# Designing a nanobody against the NBR1 PB1 domain

How does a binder grip a surface where oily side chains lie among charges and exposed backbone? It has to cover the nonpolar groups while leaving the polar ones with either water or a new partner. That is the problem on the PB1 domain of rat Next to BRCA1 gene 1 protein (NBR1), at a site formed by a strand, a helix and their neighbouring loops.

Target sequence: QVTLNVTFKNETQSFLVSDPENTTWADVEAMVKVSFDLNTIQIKYLDEENEEISINSQGEYEEALKMANIKQGNQLQMQVHEG

Starting nanobody: QLQLVESGGGLVQAGGSLRLSCTASGRTYLMGWFRQGPGKEREFVARINGSGSLTYYADSVKGRFTISRDNAKNTLYLQMNSLKSEDTAVYYCAASSDEDYAGANPYDSWGKGTRVTVSS

Predicted complex (target, then binder):
Amino acid sequence: QVTLNVTFKNETQSFLVSDPENTTWADVEAMVKVSFDLNTIQIKYLDEENEEISINSQGEYEEALKMANIKQGNQLQMQVHEG
Amino acid sequence: QLQLVESGGGLVQAGGSLRLSCTASGRTYLMGWFRQGPGKEREFVARINGSGSLTYYADSVKGRFTISRDNAKNTLYLQMNSLKSEDTAVYYCAASSDEDYAGANPYDSWGKGTRVTVSS
Repeated sequence: QVTLNVTFKNETQSFLVSDPENTTWADVEAMVKVSFDLNTIQIKYLDEENEEISINSQGEYEEALKMANIKQGNQLQMQVHEG
Repeated sequence: QLQLVESGGGLVQAGGSLRLSCTASGRTYLMGWFRQGPGKEREFVARINGSGSLTYYADSVKGRFTISRDNAKNTLYLQMNSLKSEDTAVYYCAASSDEDYAGANPYDSWGKGTRVTVSS
């Protein structure tokens, strides 16, 4: 029910989270690594004011999902950095 | 050794639909569909995580194809709607048998493929 719009080096890929309650941050991180062919990544999302907020844990991911649901139409804009 | 067997390919008219299946001989985690059209390199179509809750599609098939899985049957599906001539290809099922699959090359098992031909 949530779309993750993930950008790395000006390439954006969209991932569909059909069951957010059963999708972990670890799943998302692994899928992003596979899809961009990366090993070590840092992921940040953009809040409603377009400020970057880091996601480093399941709890932070859950907070990002709540923001997407309430304020961004079930979409989350994410940036990926290598390293 | 994990074995993957695709089925459901065939000849279909443009605008039509087909459903591909891939049955695995054992436990799988990350799974995906790839395809190779005539004279082309193999390309990614869609992938799905172990539980089936997280999916990603190539732009060329987004909105027309749906990847899904039934873990009780060890089966991966690809529902293909609104087919176009450019969807003509051999479709390959791929999987990771490793729960902790890595990013660079996570697919350790591949099927032999099933042919889809879309006629105008």

All structures and outcomes here are predictions from a model, untested by experiment. Residues are numbered sequentially along each chain, not by an antibody scheme. Every change is in the binder, and each variant is made from, and compared with, the best design so far.

1. Q: What happens if Tyr101 goes to His and Pro106 to Ser? A: Predicted affinity falls. Tyr101 rests against Ala30 and Val34 of the target helix, and Pro106 against the same valine, whereas both replacements only graze these residues. New contacts elsewhere, with target Val17 and Asp37, apparently cannot make up for the thinner nonpolar cover. The starting design stays.

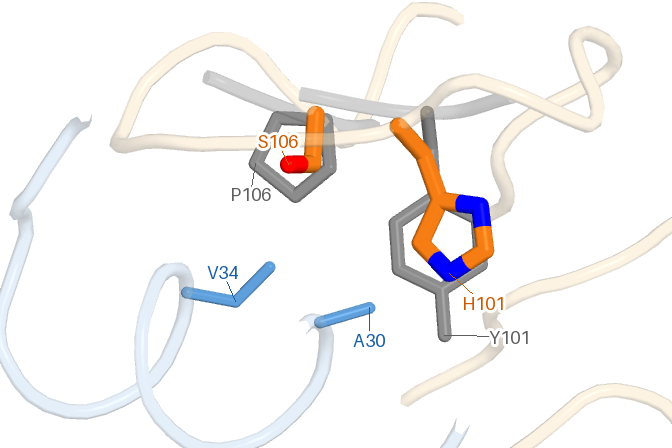
Tyr101 to His and Pro106 to Ser beside target Ala30 and Val34, with old side chains gray, new ones orange and target residues blue. Dashes in these pictures mark polar contacts in a single prediction; the discussion ignores those that don't recur across predictions.

2. Q: What about Ser53 to Lys with Ala102 to Trp? A: This is a far poorer predicted binder. Lys53 keeps the backbone hydrogen bonds to target Ser18 and the contact with Asp19, but loses serine's hydrogen bond to target Thr23. Position 102 has no lasting contact before or after. The contacts do not readily explain so large a drop.

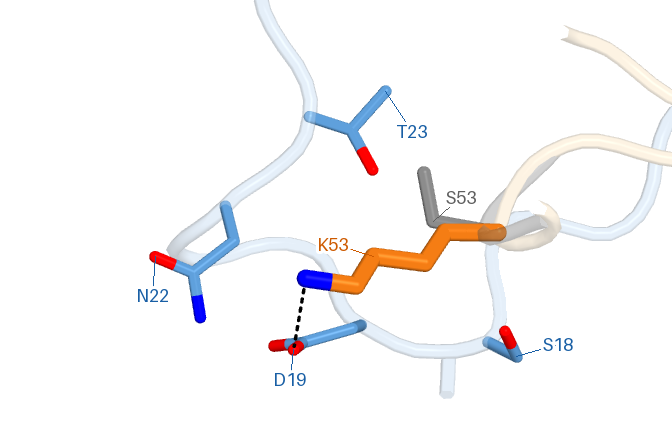
Ser53 to Lys, with target Ser18, Asp19, Asn22 and Thr23.

3. Q: How do Tyr101 to Glu, Ala102 to Gly and Gly103 to Ser fare together? A: Computed binding goes up. Glu101 gives up tyrosine's hold on the helix, binder Leu30 leaves target Met31, and positions 102 and 103 merely brush the surface. However, binder Ala104 now settles against target Asp37 and Leu38 and makes a backbone hydrogen bond to Asn39. Moving the flexible glycine may let the loop reseat, though no single change can be credited. All three are carried forward.

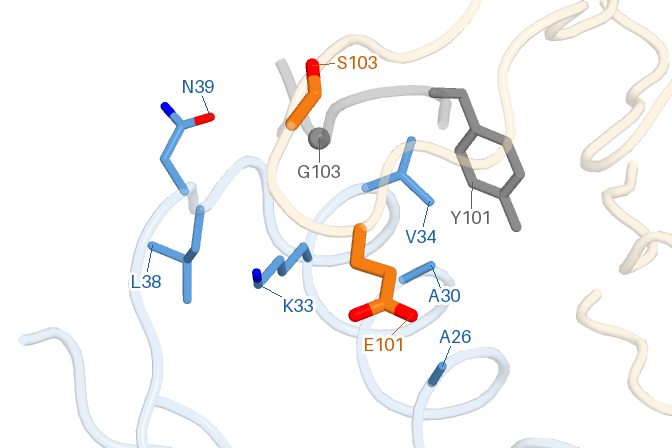
Gly103 to Ser and Tyr101 to Glu, with target Ala30, Lys33, Val34, Leu38 and Asn39.

4. Q: Where do Ser51 to Trp, Ser53 to Ala and Glu101 to Arg lead? A: Predicted affinity falls sharply. The two serines hydrogen-bond to the target loop at Asn22 and Thr23, and their replacements lose those bonds and one to Ser18. Arg101 only skims target Lys33, while binder Ala104 lets go of target Leu38 and Asn39. The cost may come from loosening both ends of the site.

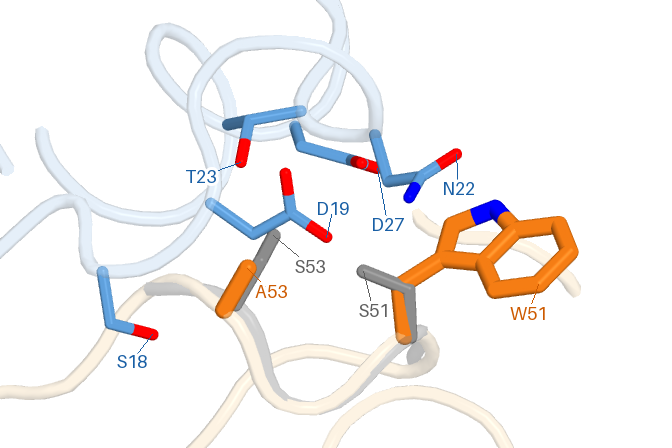
Ser53 to Ala and Ser51 to Trp, with target Ser18, Asp19, Asn22, Thr23 and Asp27.

5. Q: What follows from Ser53 to Thr, Leu54 to Arg and Tyr56 to Asn? A: The variant is predicted to bind much more weakly. No reliable placement emerges, so only the old contacts can guide us. Leu54 sits among target Val17, Thr23, Asp27, Val28 and Met31, and Tyr56 lies against target Phe15. Putting a charge into leucine's largely nonpolar niche is a plausible cause, but it is not isolated here.

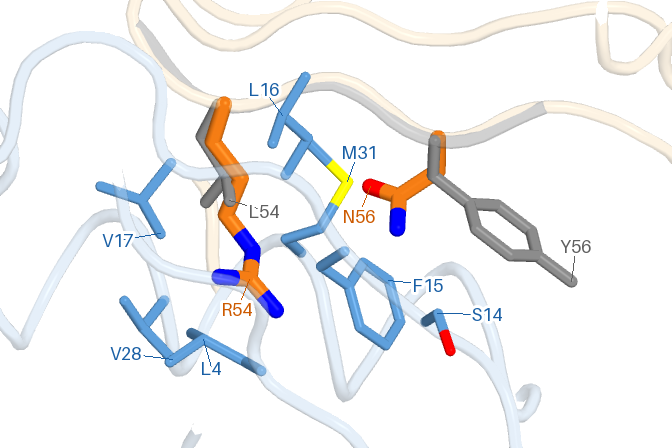
Leu54 to Arg and Tyr56 to Asn, laid onto the earlier design's pose, with target Phe15, Val17, Val28 and Met31.

6. Q: And Ser103 to Gly with Pro106 to Ala? A: Computed binding goes down a long way. Ala106 scarcely reaches target Val34, which the proline ring covers. Position 103 touches lightly either way, but binder Ala104 trades its snug fit at target Asp37 and Leu38, and its bond to Asn39, for a backbone bond to Asp37. Both changes add backbone freedom, which may unsettle the loop.

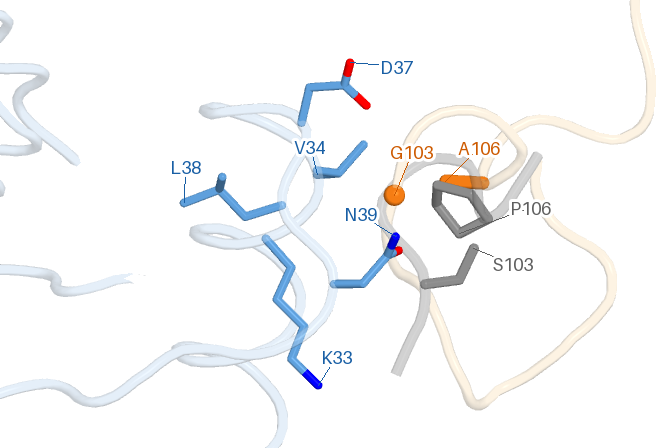
Ser103 to Gly and Pro106 to Ala, with target Lys33, Val34, Asp37, Leu38 and Asn39.

7. Q: What would you expect from Tyr29 to Gly, Leu30 to Asn and Asp100 to Tyr? A: They are expected to hurt badly. The complex cannot be modelled with confidence. Of the original residues, only Leu30 holds a steady contact, with target Val34, and polar asparagine probably suits that partner less. The other changes could disturb the shape of the binder's own loops.

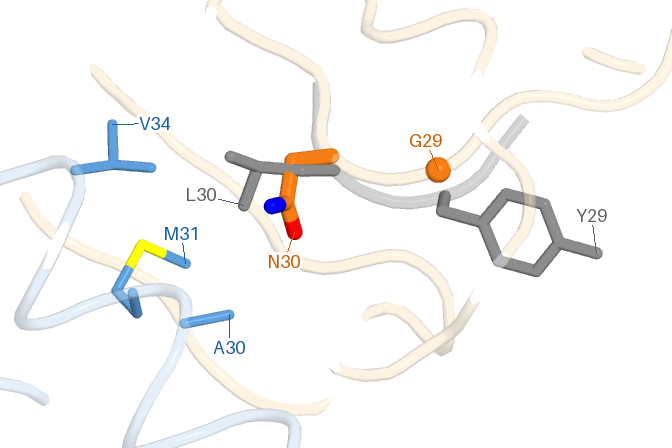
Leu30 to Asn and Tyr29 to Gly, with target Ala30, Met31 and Val34.

8. Q: How does the design respond to Thr55 to Met, Tyr56 to Trp and Pro106 to Lys? A: It becomes a much poorer predicted binder. Met55 adds contact with target Ser18, and Lys106 forms a salt bridge with target Asp37 and a hydrogen bond to the Val34 backbone. Yet Trp56 loses target Ser35, binder Leu54 withdraws from target Thr23 and Asp27, and binder Asn49 loses its bond to that aspartate. The added bulk may shift the central segment, outweighing the new polar links.

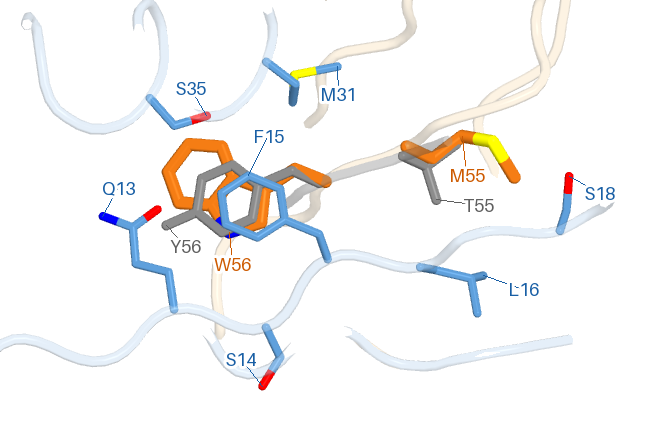
Tyr56 to Trp and Thr55 to Met, with target Gln13, Phe15, Leu16, Ser18 and Ser35.

9. Q: What do Ala104 to Phe and Pro106 to Val do? A: Predicted affinity falls steeply. Val106 still meets target Val34, but Phe104 retains only target Asp37, losing Leu38 and the bond to Asn39. Binder Asn49 also loses its bond to target Asp27. Either the greasy ring at this polar edge or the loss of proline's rigidity could be responsible.

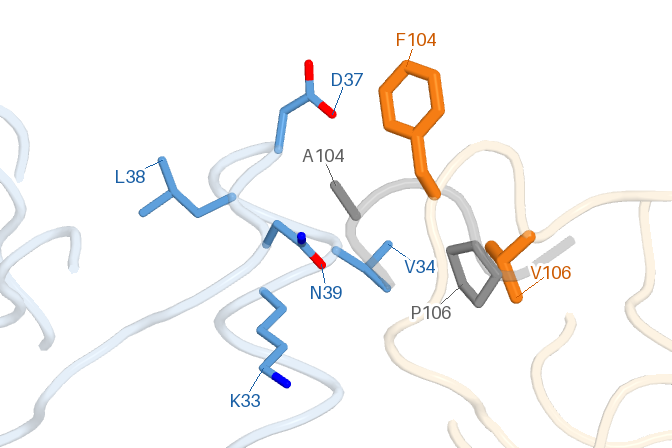
Ala104 to Phe and Pro106 to Val, with target Val34, Asp37, Leu38 and Asn39.

10. Q: What about Ser53 to Gly alone? A: Computed binding is about the same. Glycine gives up target Asp19, Asn22 and Thr23 but keeps the backbone bonds to Ser18, while binder Gly102 gains a backbone bond to target Lys33. This suggests that the serine hydroxyl is dispensable while the main chain stays paired. The best design so far keeps Ser53.

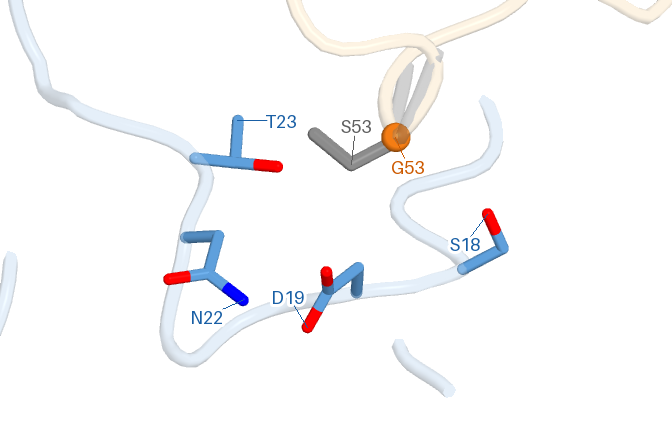
Ser53 to Gly, with target Ser18, Asp19, Asn22 and Thr23.

11. Q: And Tyr56 to Val alone? A: The variant is predicted to bind more tightly. Valine forfeits the hydrogen bond to target Gln13 and the contact with Ser35, but keeps Phe15 and gains Met31. Binder Leu30 also regains that methionine, and binder Tyr57 meets target Leu16. A compact, branched side chain seems to let the nonpolar surfaces fit more closely. Val56 is carried forward.

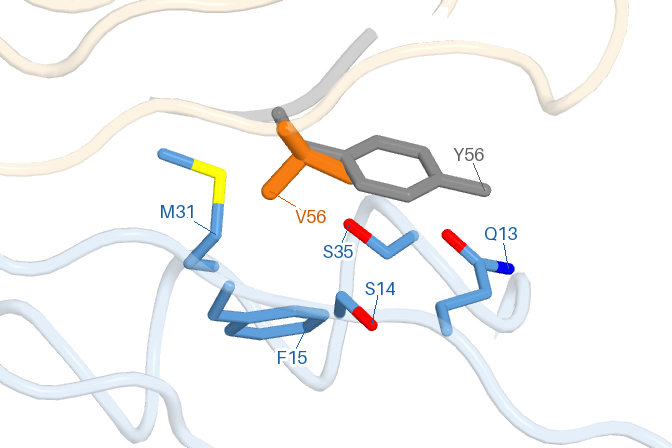
Tyr56 to Val, with target Gln13, Phe15, Met31 and Ser35.

12. Q: What comes of Asn49 to Ser with Ala104 to Leu? A: The pair is expected to hurt greatly. Position 49 makes only glancing contact in either form. Leu104 loses alanine's close fit against target Asp37 and Leu38 and its bond to Asn39, and binder Tyr57 leaves target Leu16. Leucine may sit poorly against this loop, although the change at 49 could contribute.

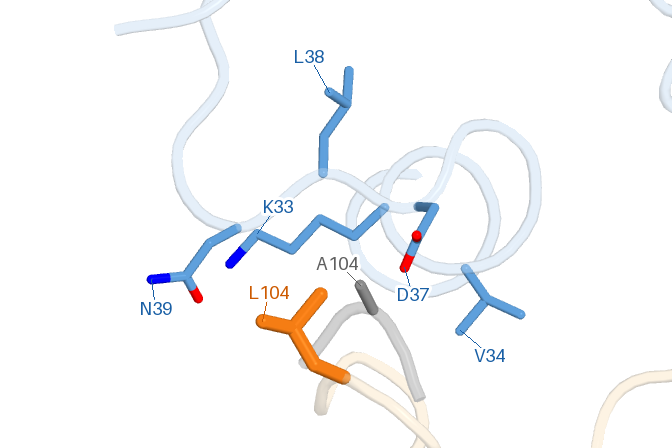
Ala104 to Leu, with target Asp37, Leu38 and Asn39.

13. Q: How about Ser53 to Phe with Glu101 to Tyr? A: Predicted affinity rises. Phe53 preserves the backbone bonds to target Ser18 and, in place of the Thr23 hydrogen bond, lies against Asp19 and Asn22. Tyr101 again covers target Ala30 and Val34, though binder Ala104 slips off target Leu38. Either ring may supply the gain by burying more surface. Both changes are carried forward.

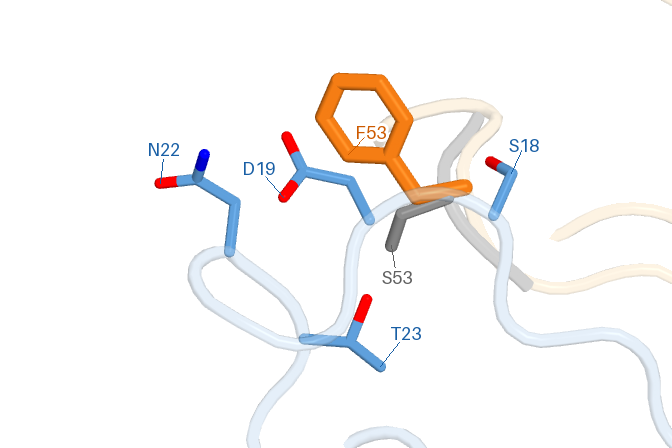
Ser53 to Phe, with target Ser18, Asp19, Asn22 and Thr23.

14. Q: What is the effect of Leu54 to Tyr and Ala104 to Ile? A: Computed binding goes down heavily. There is no trustworthy bound arrangement to inspect. Leu54 fits among target Phe15, Thr23, Asp27, Val28 and Met31, where tyrosine may be too long, and isoleucine may disrupt alanine's fit at target Asp37 and Asn39. We cannot separate the two.

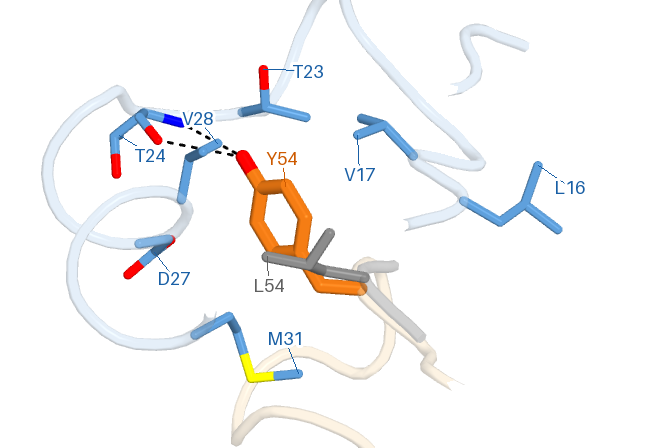
Leu54 to Tyr, with target Val17, Thr23, Asp27, Val28 and Met31.

15. Q: What does Ala104 to His do by itself? A: Predicted affinity holds roughly level. Histidine loses the backbone bond to target Asn39 but hydrogen-bonds to Asp37. Binder Ser103 gains contact with target Lys33 and bonds to Leu38 and Asn39, while binder Tyr101 leaves target Ala30. A larger residue is thus tolerated here, perhaps because it offers polar compensation. The best design so far retains Ala104.

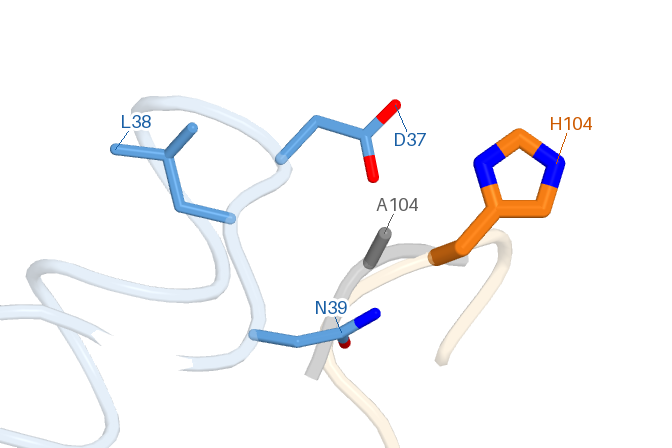
Ala104 to His, with target Asp37, Leu38 and Asn39.

16. Q: What if Gly52 goes to Ser and Phe53 to His? A: The result is a poorer predicted binder. Binder Ser51 and Ser52 both gain hydrogen bonds to target Asp27, but His53 loses the backbone bonds to target Ser18 and the contacts with Asp19 and Asn22. The binder loop appears to shift toward the helix, at the expense of a more valuable pairing.

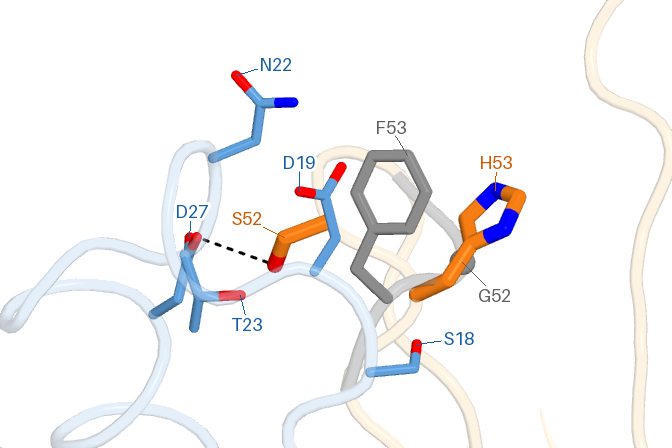
Phe53 to His and Gly52 to Ser, with target Ser18, Asp19, Asn22, Thr23 and Asp27.

17. Q: How do Thr55 to Ala and Val56 to Tyr fare? A: This variant is predicted to bind far more weakly. Ala55 keeps the backbone bond to target Leu16, and Tyr56 regains target Gln13 but loses Met31. Binder Leu54, Tyr57 and Ala104 lose target Phe15, Leu16 and Asp37, respectively. This agrees with the earlier preference for valine, though removing the strand-favoring threonine may add to the cost.

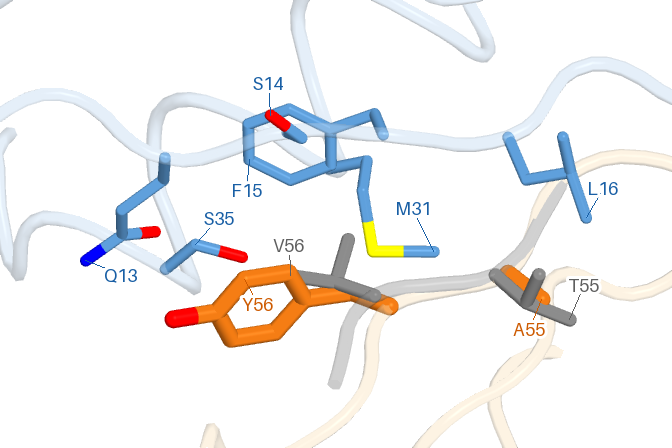
Val56 to Tyr and Thr55 to Ala, with target Gln13, Phe15, Leu16 and Met31.

The overall best is variant 13, a far better predicted binder than the starting nanobody, with a confidently modelled interface. Its net changes are Ser53 to Phe, Tyr56 to Val, Ala102 to Gly and Gly103 to Ser, position 101 having returned to Tyr.

Final sequence: QLQLVESGGGLVQAGGSLRLSCTASGRTYLMGWFRQGPGKEREFVARINGSGFLTVYADSVKGRFTISRDNAKNTLYLQMNSLKSEDTAVYYCAASSDEDYGSANPYDSWGKGTRVTVSS

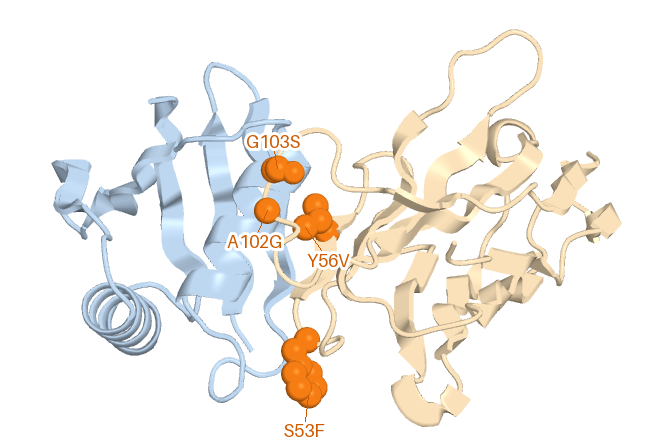
The whole final complex, with the target pale blue, the binder pale orange and side chains that differ from the start as orange spheres.

So what does this target want? The predictions favor backbone pairing beside a compact nonpolar core. Binder positions 53 and 55 pair with the main chain of target Ser18 and Leu16, and position 53 accommodates Ser, Gly or Phe. Binder Leu54 and Val56 fit against target Phe15 and Met31, with binder Tyr57 alongside on target Leu16. Valine in place of tyrosine at 56 is the one gain traced to a single change.

Over the helix, the predictions favor nonpolar cover: binder Leu30, Arg47, Tyr101 and Pro106 gather around target Val34, with the arginine also bonding to target Ser35. At the polar edge formed by target Asp37 and Asn39, they favor binder Gly102 and Ser103 followed by a small Ala or a hydrogen-bonding His at 104.

They disfavor variants with charged or aromatic residues at 54, large rings at 56, bulky hydrophobic residues at 104, or replacements for Leu30 or Pro106, although most of these warnings come from combined changes. An added hydrogen bond or salt bridge is not expected to help if the backbone pairing or central packing loosens in exchange.